The target is a MarR family transcriptional regulator from Eubacteriales.

Target sequence: MEKNSKNPLEILNQLSKEMDEIYHSYAKDQGVSDSALWLMYSIYESSAPCTQKDLCAAWHYPPQTVNSVLKNLEKKGCVTLETTPENHKNKLIFLTKQGRKLLEEVIAPLIHAEEQAFQYLTKEEQTALLSLTRKYMESLRKEVSGICED

Starting binder sequence: SEEERRLRNRIVHHGFLIELLEDAEFEGELLAAFSPESRADYRRIRELYERFVGRGGRPPDDDPDMREYRRLLERLYRDNRAALLAAYRRYLSD

In silico complex, binder last:
Amino acid sequence: MEKNSKNPLEILNQLSKEMDEIYHSYAKDQGVSDSALWLMYSIYESSAPCTQKDLCAAWHYPPQTVNSVLKNLEKKGCVTLETTPENHKNKLIFLTKQGRKLLEEVIAPLIHAEEQAFQYLTKEEQTALLSLTRKYMESLRKEVSGICED
Amino acid sequence: SEEERRLRNRIVHHGFLIELLEDAEFEGELLAAFSPESRADYRRIRELYERFVGRGGRPPDDDPDMREYRRLLERLYRDNRAALLAAYRRYLSD
């Protein structure tokens, strides 16, 4: 029985699932939910202030999920939440010193691991991966959005 | 160096500078070490940061204000590496 009969899209979907499982396993080891991991990652990566609305939009999470994660971080003394001038319910997120230390413990090693994994590729392979992934994502967006146009 | 590269990322991409300078102990130390040119850069960085707060969050990466903000963060880092590294190490150890 030949094991190479899978079509490329099935292989691509399985690889996507494997990537999700890698991050899920890490989140589990850190004692956080997947949503908490990614929200912490987004907060850590931002050089400028972000809001609850920014996080909801970036991850397509329900507002209740984002609020629950942020309130837990606030309870732990890791963030402070300040109202925005335009909308008292859309809060700006600021790291405390304790929050910076938590994110340096949880997120910084993950980013380092991602960087190291990427370096297993040659520079040519890195360029190709990025360009091919962009090309596929653009064509996929076009084809999926076109489903409802005809 | 790897340590220098990680510090640059924290300053330019990960928001550490604002956090550090909002801590009164570290603000005084760093401002005393900054040249007049670096203090001017910090004032402009702060102005842009407050503009982002006023608009209710960060602008897109290709926004002209965001580009200027990152360029100024990189210049401030480049001109003050030793002071920023020393402050960063102390900030995390406390």
């Amino acid at each position: 029985m030949e094991k190479n009969s899978k079509n490329p899209l099935e292989i691509l979907n399985q690889l996507s699932k494997e990537m999700d499982e890698i991050y899920h396993s890490y989140a589990k080891d850190q004692g956080v939910s997947d949503s908490a991991l990614w929200l912490m990652y987004s907060i850590y990566e931002s050089s400028a202030p972000c809001t609850q609305k920014d996080l909801c939009a970036a991850w397509h999470y329900p507002p209740q999920t984002v609020n629950s994660v942020l309130k837990n971080l606030e309870k732990k003394g890791c963030v402070t939440l300040e109202t925005t001038p335009e909308n008292h319910k859309n809060k700006l997120i600021f790291l405390t010193k304790q929050g910076r230390k938590l994110l340096e413990e949880v997120i910084a090693p993950l980013i380092h691991a991602e960087e190291q994994a990427f370096q297993y590729l040659t520079k040519e392979e890195q360029t190709a991966l990025l360009s091919l992934t962009r090309k596929y994502m653009e064509s996929l967006r076009k084809e999926v959005s076109g489903i409802c146009e005809d | 160096s790897e340590e220098e590269r990680r510090l640059r990322n924290r300053i330019v991409h990960h928001g550490f500078l604002i956090e550090l300078l909002e801590d009164a102990e570290f603000e005084g130390e760093l401002l005393a070490a900054f040249s007049p040119e670096s203090r001017a850069d910090y004032r402009r960085i702060r102005e842009l940061y407050e503009r982002f707060v006023g608009r209710g969050g960060r602008p897109p990466d290709d926004d002209p204000d965001m580009r200027e903000y990152r360029r100024l963060l990189e210049r401030l880092y480049r001109d003050n590496r030793a002071a920023l590294l020393a402050a960063y190490r102390r900030y995390l150890s406390d």

Every structure and outcome here is computed by a model, not measured in the lab.

What happens when the binder takes E19D in helix 2 and F52K in helix 4? The variant scores far below the starting design. E19 lies against target L95 and forms a salt bridge with target R100, while F52 covers the target's A48 and P49. Aspartate may be too short for that bridge, and lysine puts a charge on a nonpolar patch. The model cannot place the variant reliably, and either substitution could be responsible.

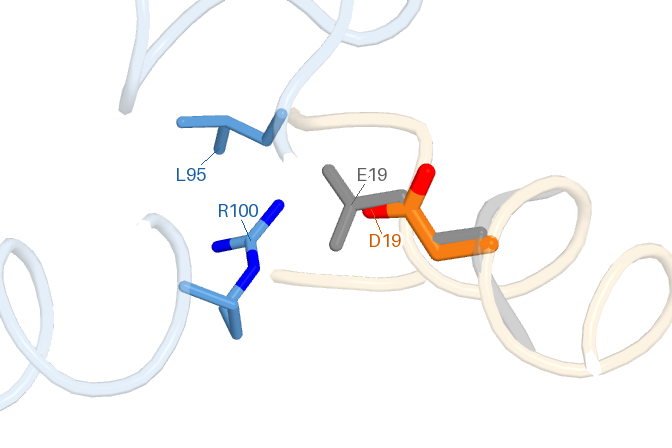
E19D, laid onto the earlier design's pose, with the old side chain in gray, the new one in orange and target L95 and R100 in blue. Throughout, dashed lines are the polar contacts of just the one model drawn; the text counts only contacts that most of the models share.

How does the binder fare with H14Y in helix 1 plus Y69H and Y91W in helix 5? It ranks lower than the start, and its position on the target is uncertain. Originally, H14 rests on target Y44 and E45, Y69 hydrogen-bonds to the backbone of target S47, and Y91 lies along target K97 and R100. All three replacements are aromatic, so ring size or the placement of polar atoms may matter.

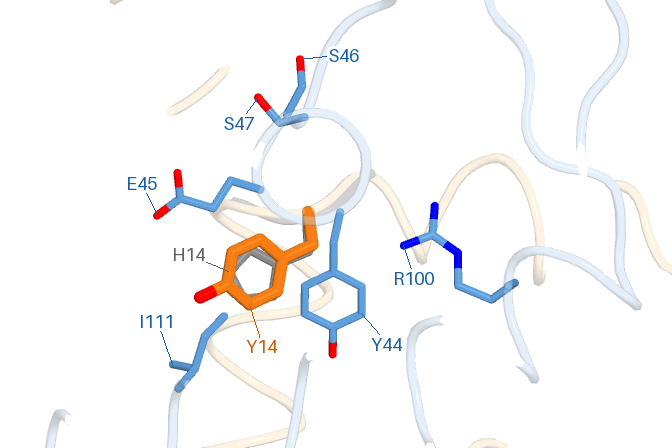
H14Y near target Y44, E45, S47 and R100.

What about H13N in helix 1, G15H in the following loop and V53Y in helix 4? Together they are predicted to impair binding severely, leaving no trustworthy complex to inspect. In the starting design, H13 pairs backbone to backbone with target S47, G15 skims the same target loop, and V53 sits against target P49 and L92. Rings in place of glycine and valine could crowd these sites.

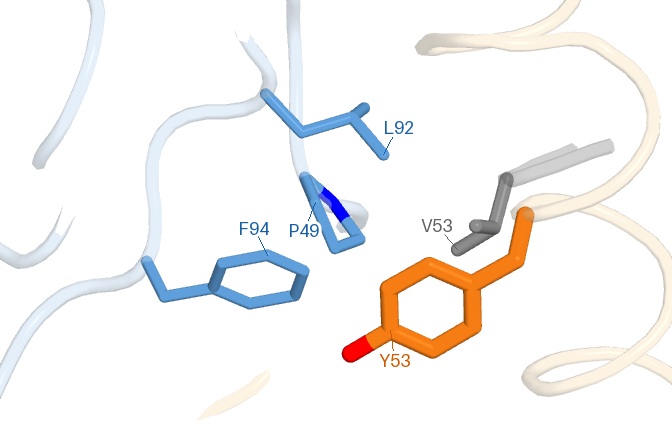
V53Y beside target P49, L92 and F94.

What does R58Q do in the loop after binder helix 4? The modelled interface improves, and this variant becomes the running best. Glutamine keeps arginine's backbone hydrogen bond with target P49 and, where arginine leaned on target A48, adds hydrogen bonds to the backbone of target S47 and A48. An amide suits a loop with exposed peptide groups, which probably outweighs some packing lost at binder F52, V53 and M66.

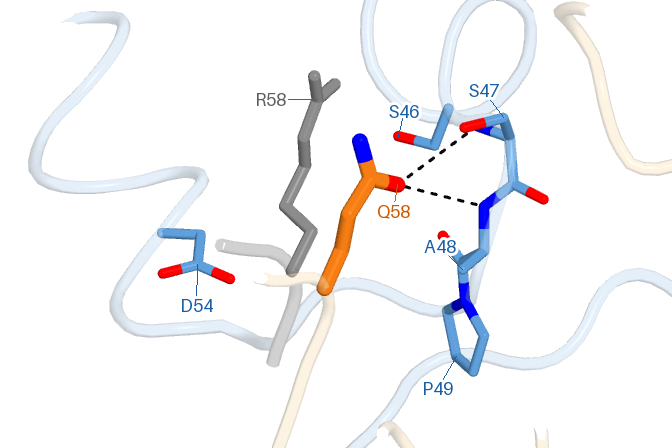
R58Q alongside the target loop from S46 to P49.

How does G15N, between the binder's first two helices, compare? It scores below the running best and is dropped. Asparagine presses on target S47, which glycine only grazes, and binder Q58 loses its hydrogen bond to that serine's backbone. A side chain here may disturb the fit around the target loop.

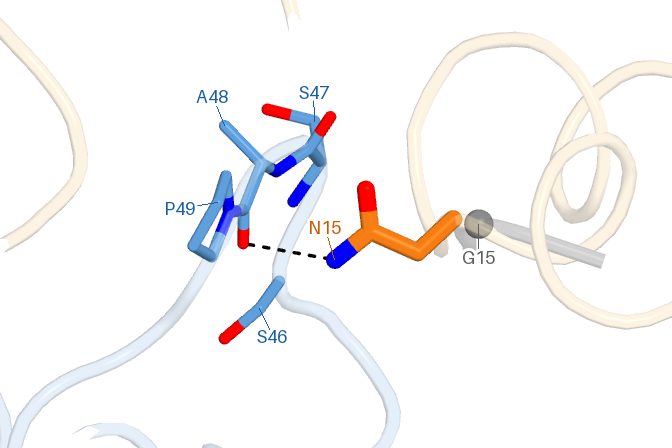
G15N with target S46, S47, A48 and P49.

What comes of pairing H14G with F16L in binder helix 2? The ranking is essentially unchanged, so neither is kept. Glycine gives up histidine's packing on target Y44 and E45, and leucine hardly reaches target R100, where phenylalanine rested. Binder R10 also leaves target E104 and settles against target Y44, which may partly make up for the missing ring.

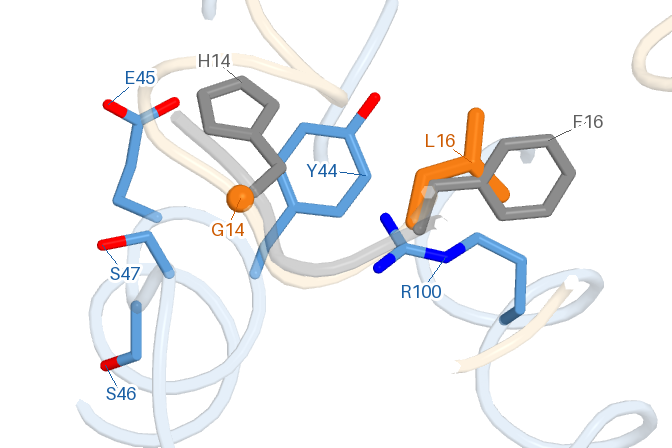
H14G and F16L near target Y44, E45 and R100.

Where do V53I and R55M in helix 4, combined with Y91L, leave the binder? It ranks far below the running best, with no dependable placement on the target. Beforehand, V53 fits against target P49 and F94, R55 only brushes target E86, and Y91 lies on target K97 and R100. Isoleucine may be too bulky, or leucine a poor stand-in for a flat ring, but this round cannot separate the causes.

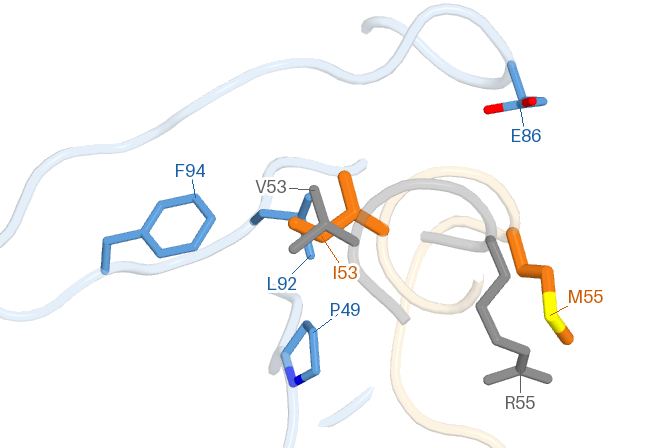
V53I and R55M with target P49, E86, L92 and F94.

What is the effect of R10Q in binder helix 1? By the model, the design is less likely to bind. Arginine forms a salt bridge with target E104 and a hydrogen bond with target Y44, whereas glutamine hydrogen-bonds to the target's Y44, R100 and E104. Binder R6 picks up a bridge to E104, but binder Y91 and L92 lose packing on the target helix. That packing may be part of the cost, since the H14G and F16L variant loses the R10 bridge without a net penalty.

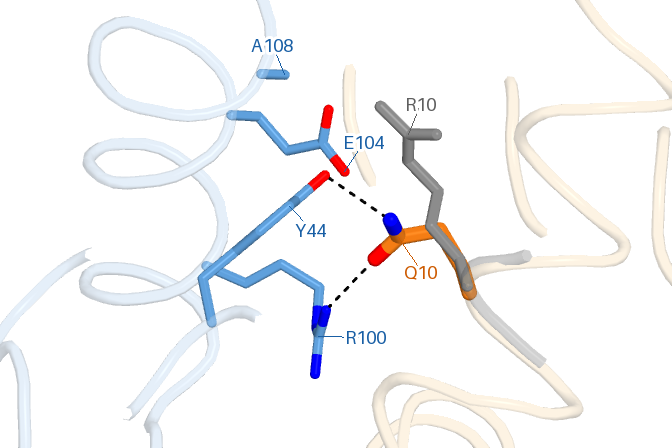
R10Q among target Y44, R100, E104 and A108.

What if the binder takes F16S along with Y91R and L92I at the end of helix 5? The trio is predicted to impair binding, and the resulting arrangement is too uncertain to read. In the running best, F16 and Y91 both lean on target R100, Y91 also on target K97, and binder L92 on target E104. Serine offers little packing surface, and arginine would face two positive charges, either of which could hurt.

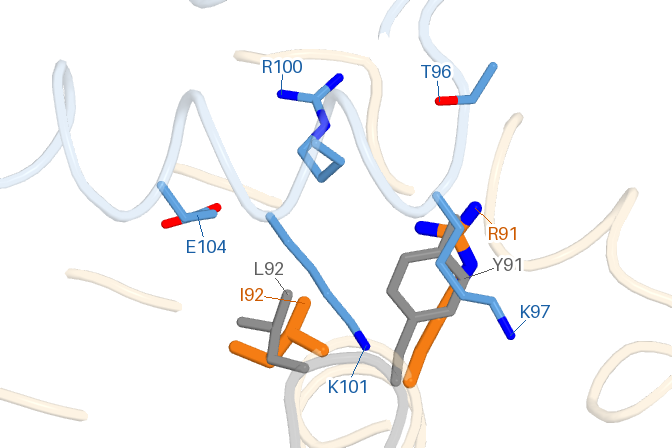
Binder Y91R and L92I near target K97, R100, K101 and E104.

How do N9D in helix 1, F16L and D94N at the binder's tip work out? The variant scores above the running best, and all three carry forward. The contacts do not explain why. D9 approaches the like-charged target E115, where asparagine had no lasting contact, and L16 loosens the packing on target R100. N94 trades a salt bridge with target K97 for a backbone hydrogen bond to target K101.

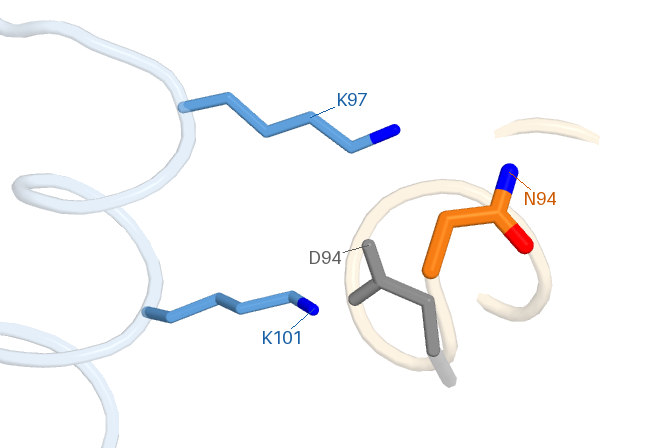
D94N beside target K97 and K101.

What follows from G57F, in the loop after binder helix 4, together with the reversal N94D? The modelled interface deteriorates. D94 regains its bridge to target K97 and keeps the bond to target K101. Phenylalanine, like glycine, merely skims target P49 and T51, while neighbouring Q58 loses its backbone pairing with P49. The binder loop may need glycine's flexibility, although binder R6 and R10 lose packing too.

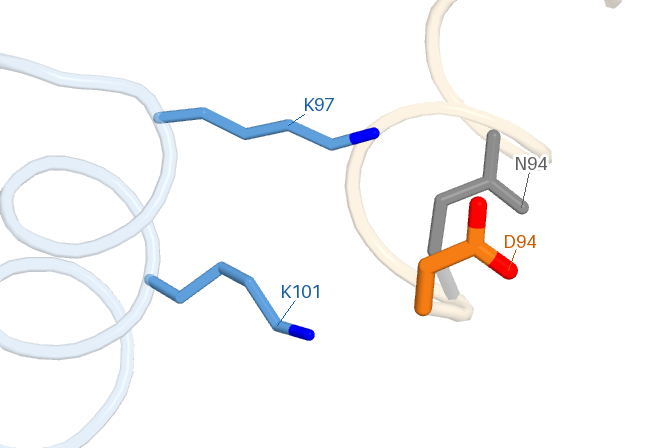
N94D with target K97 and K101.

How does G15N fare on the current running best? It ranks lower here too. Asparagine again settles against target S47, but this time the loss falls on binder R6, which lets go of target H112. Two setbacks in different backgrounds suggest that this turn favors glycine's small size or backbone freedom.

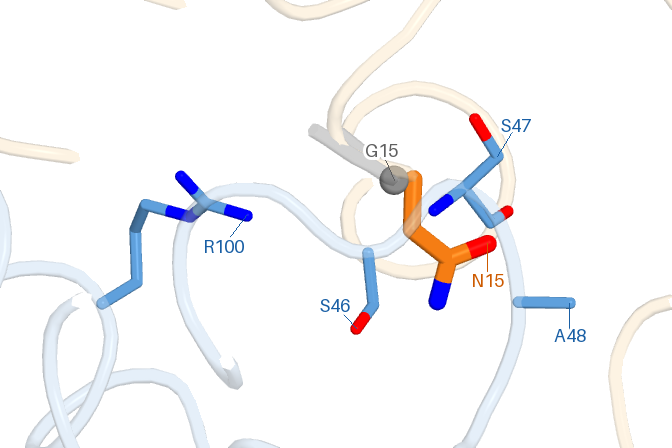
G15N near target S46, S47, A48 and R100.

And when G15N is joined by H13K? The design scores far below the running best. Lysine retains the backbone pairing with target S47 but loses a second hydrogen bond to it, and N15 again presses on that serine. Binder D23 also loses its salt bridge with target K97. Because G15N alone costs less, lysine appears to add a penalty in this setting.

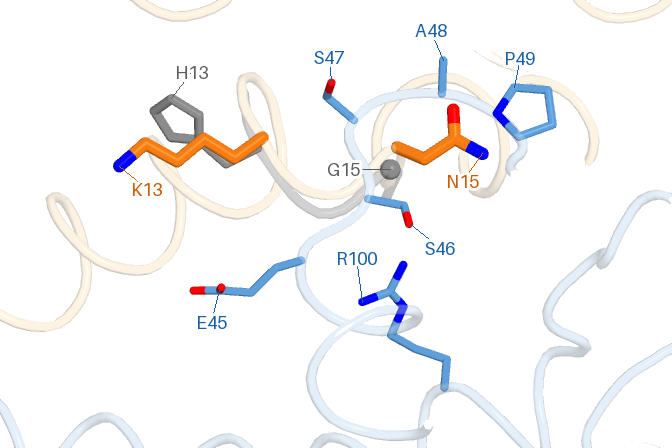
H13K and G15N along target E45 to P49, with target R100.

What results from F26L in binder helix 3 combined with N94D? The pair is predicted to improve binding and gives a new running best. F26 only brushes target K97, and leucine makes no consistent contact. D94 restores the salt bridge to K97 while holding on to target K101. Elsewhere, binder H14 gains a hydrogen bond to the backbone of target Y44, and binder L16 and L92 settle on target R100 and K101, respectively. Since N94D also appears in a losing round, the bridge alone does not seem to decide the outcome.

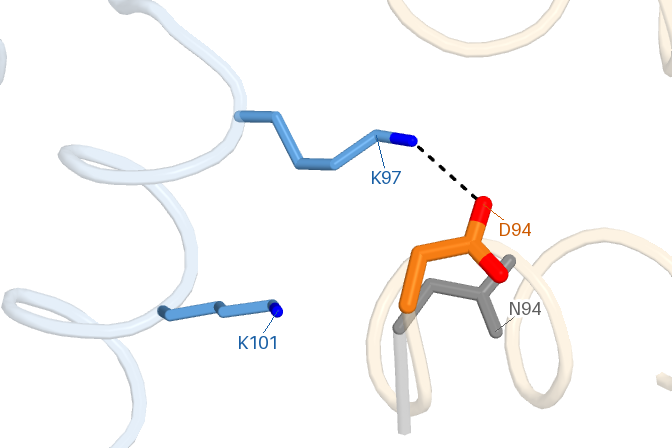
N94D next to target K97 and K101.

What do H13K and H14G do side by side in binder helix 1? They make binding less likely, by the model, and are discarded. Lysine keeps both backbone hydrogen bonds to target S47, but glycine gives up histidine's contacts with target Y44, E45 and R100. Binder R10 swings from target E104 toward Y44 and E45, and binder V12 loses its bond to S47. H14G is tolerated alongside F16L earlier, so the cost may come from lysine or the changed background.

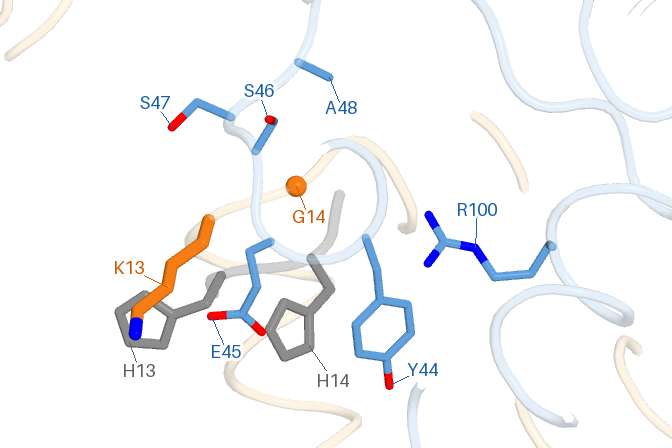
H13K and H14G near target Y44, E45, S47 and R100.

The best design overall is the one from the F26L and N94D round. It ranks far above the start and has a confidently predicted interface, carrying N9D, F16L, F26L and R58Q, with position 94 back at its original aspartate.

Final binder sequence: SEEERRLRDRIVHHGLLIELLEDAELEGELLAAFSPESRADYRRIRELYERFVGRGGQPPDDDPDMREYRRLLERLYRDNRAALLAAYRRYLSD

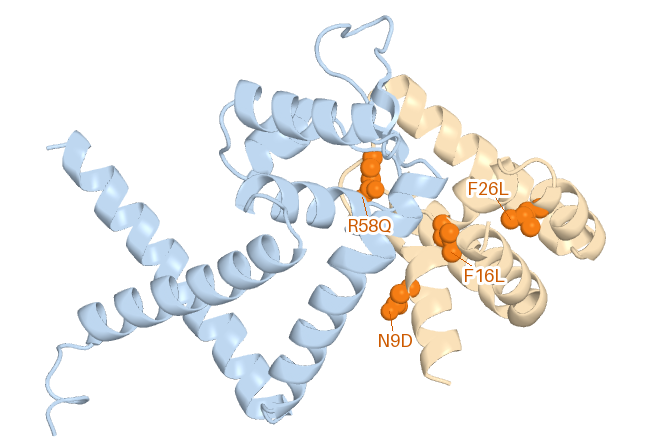
The whole final complex, with the target in pale blue, the binder in pale orange and the side chains that differ from the start as orange spheres.

So what does this target want from a binder? The predictions favor hydrogen bonds to the target loop from S47 to P49. Glutamine at binder position 58 is the clearest case, supported by Y69, R70 and the backbone of V12 and H13. Next to these, the binder's Y49, F52 and V53 supply aromatic and compact nonpolar side chains for the patch formed by target A48, P49, L92 and F94.

Along the target's charged helix, the favored design pairs opposite charges: binder R5 and R10 with target E115 and E104, binder E19 with target R100, and binder D23 and D94 with target K97. The binder's L16, Y91 and L92 add packing against the long side chains of target K97, R100 and K101.

The predictions disfavor asparagine in place of binder G15 and glutamine in place of R10, each tested alone. Lysine at binder position 13 or 52, larger residues at 53 or 57, and replacements for Y91 also look best avoided, though that evidence comes only from combined substitutions.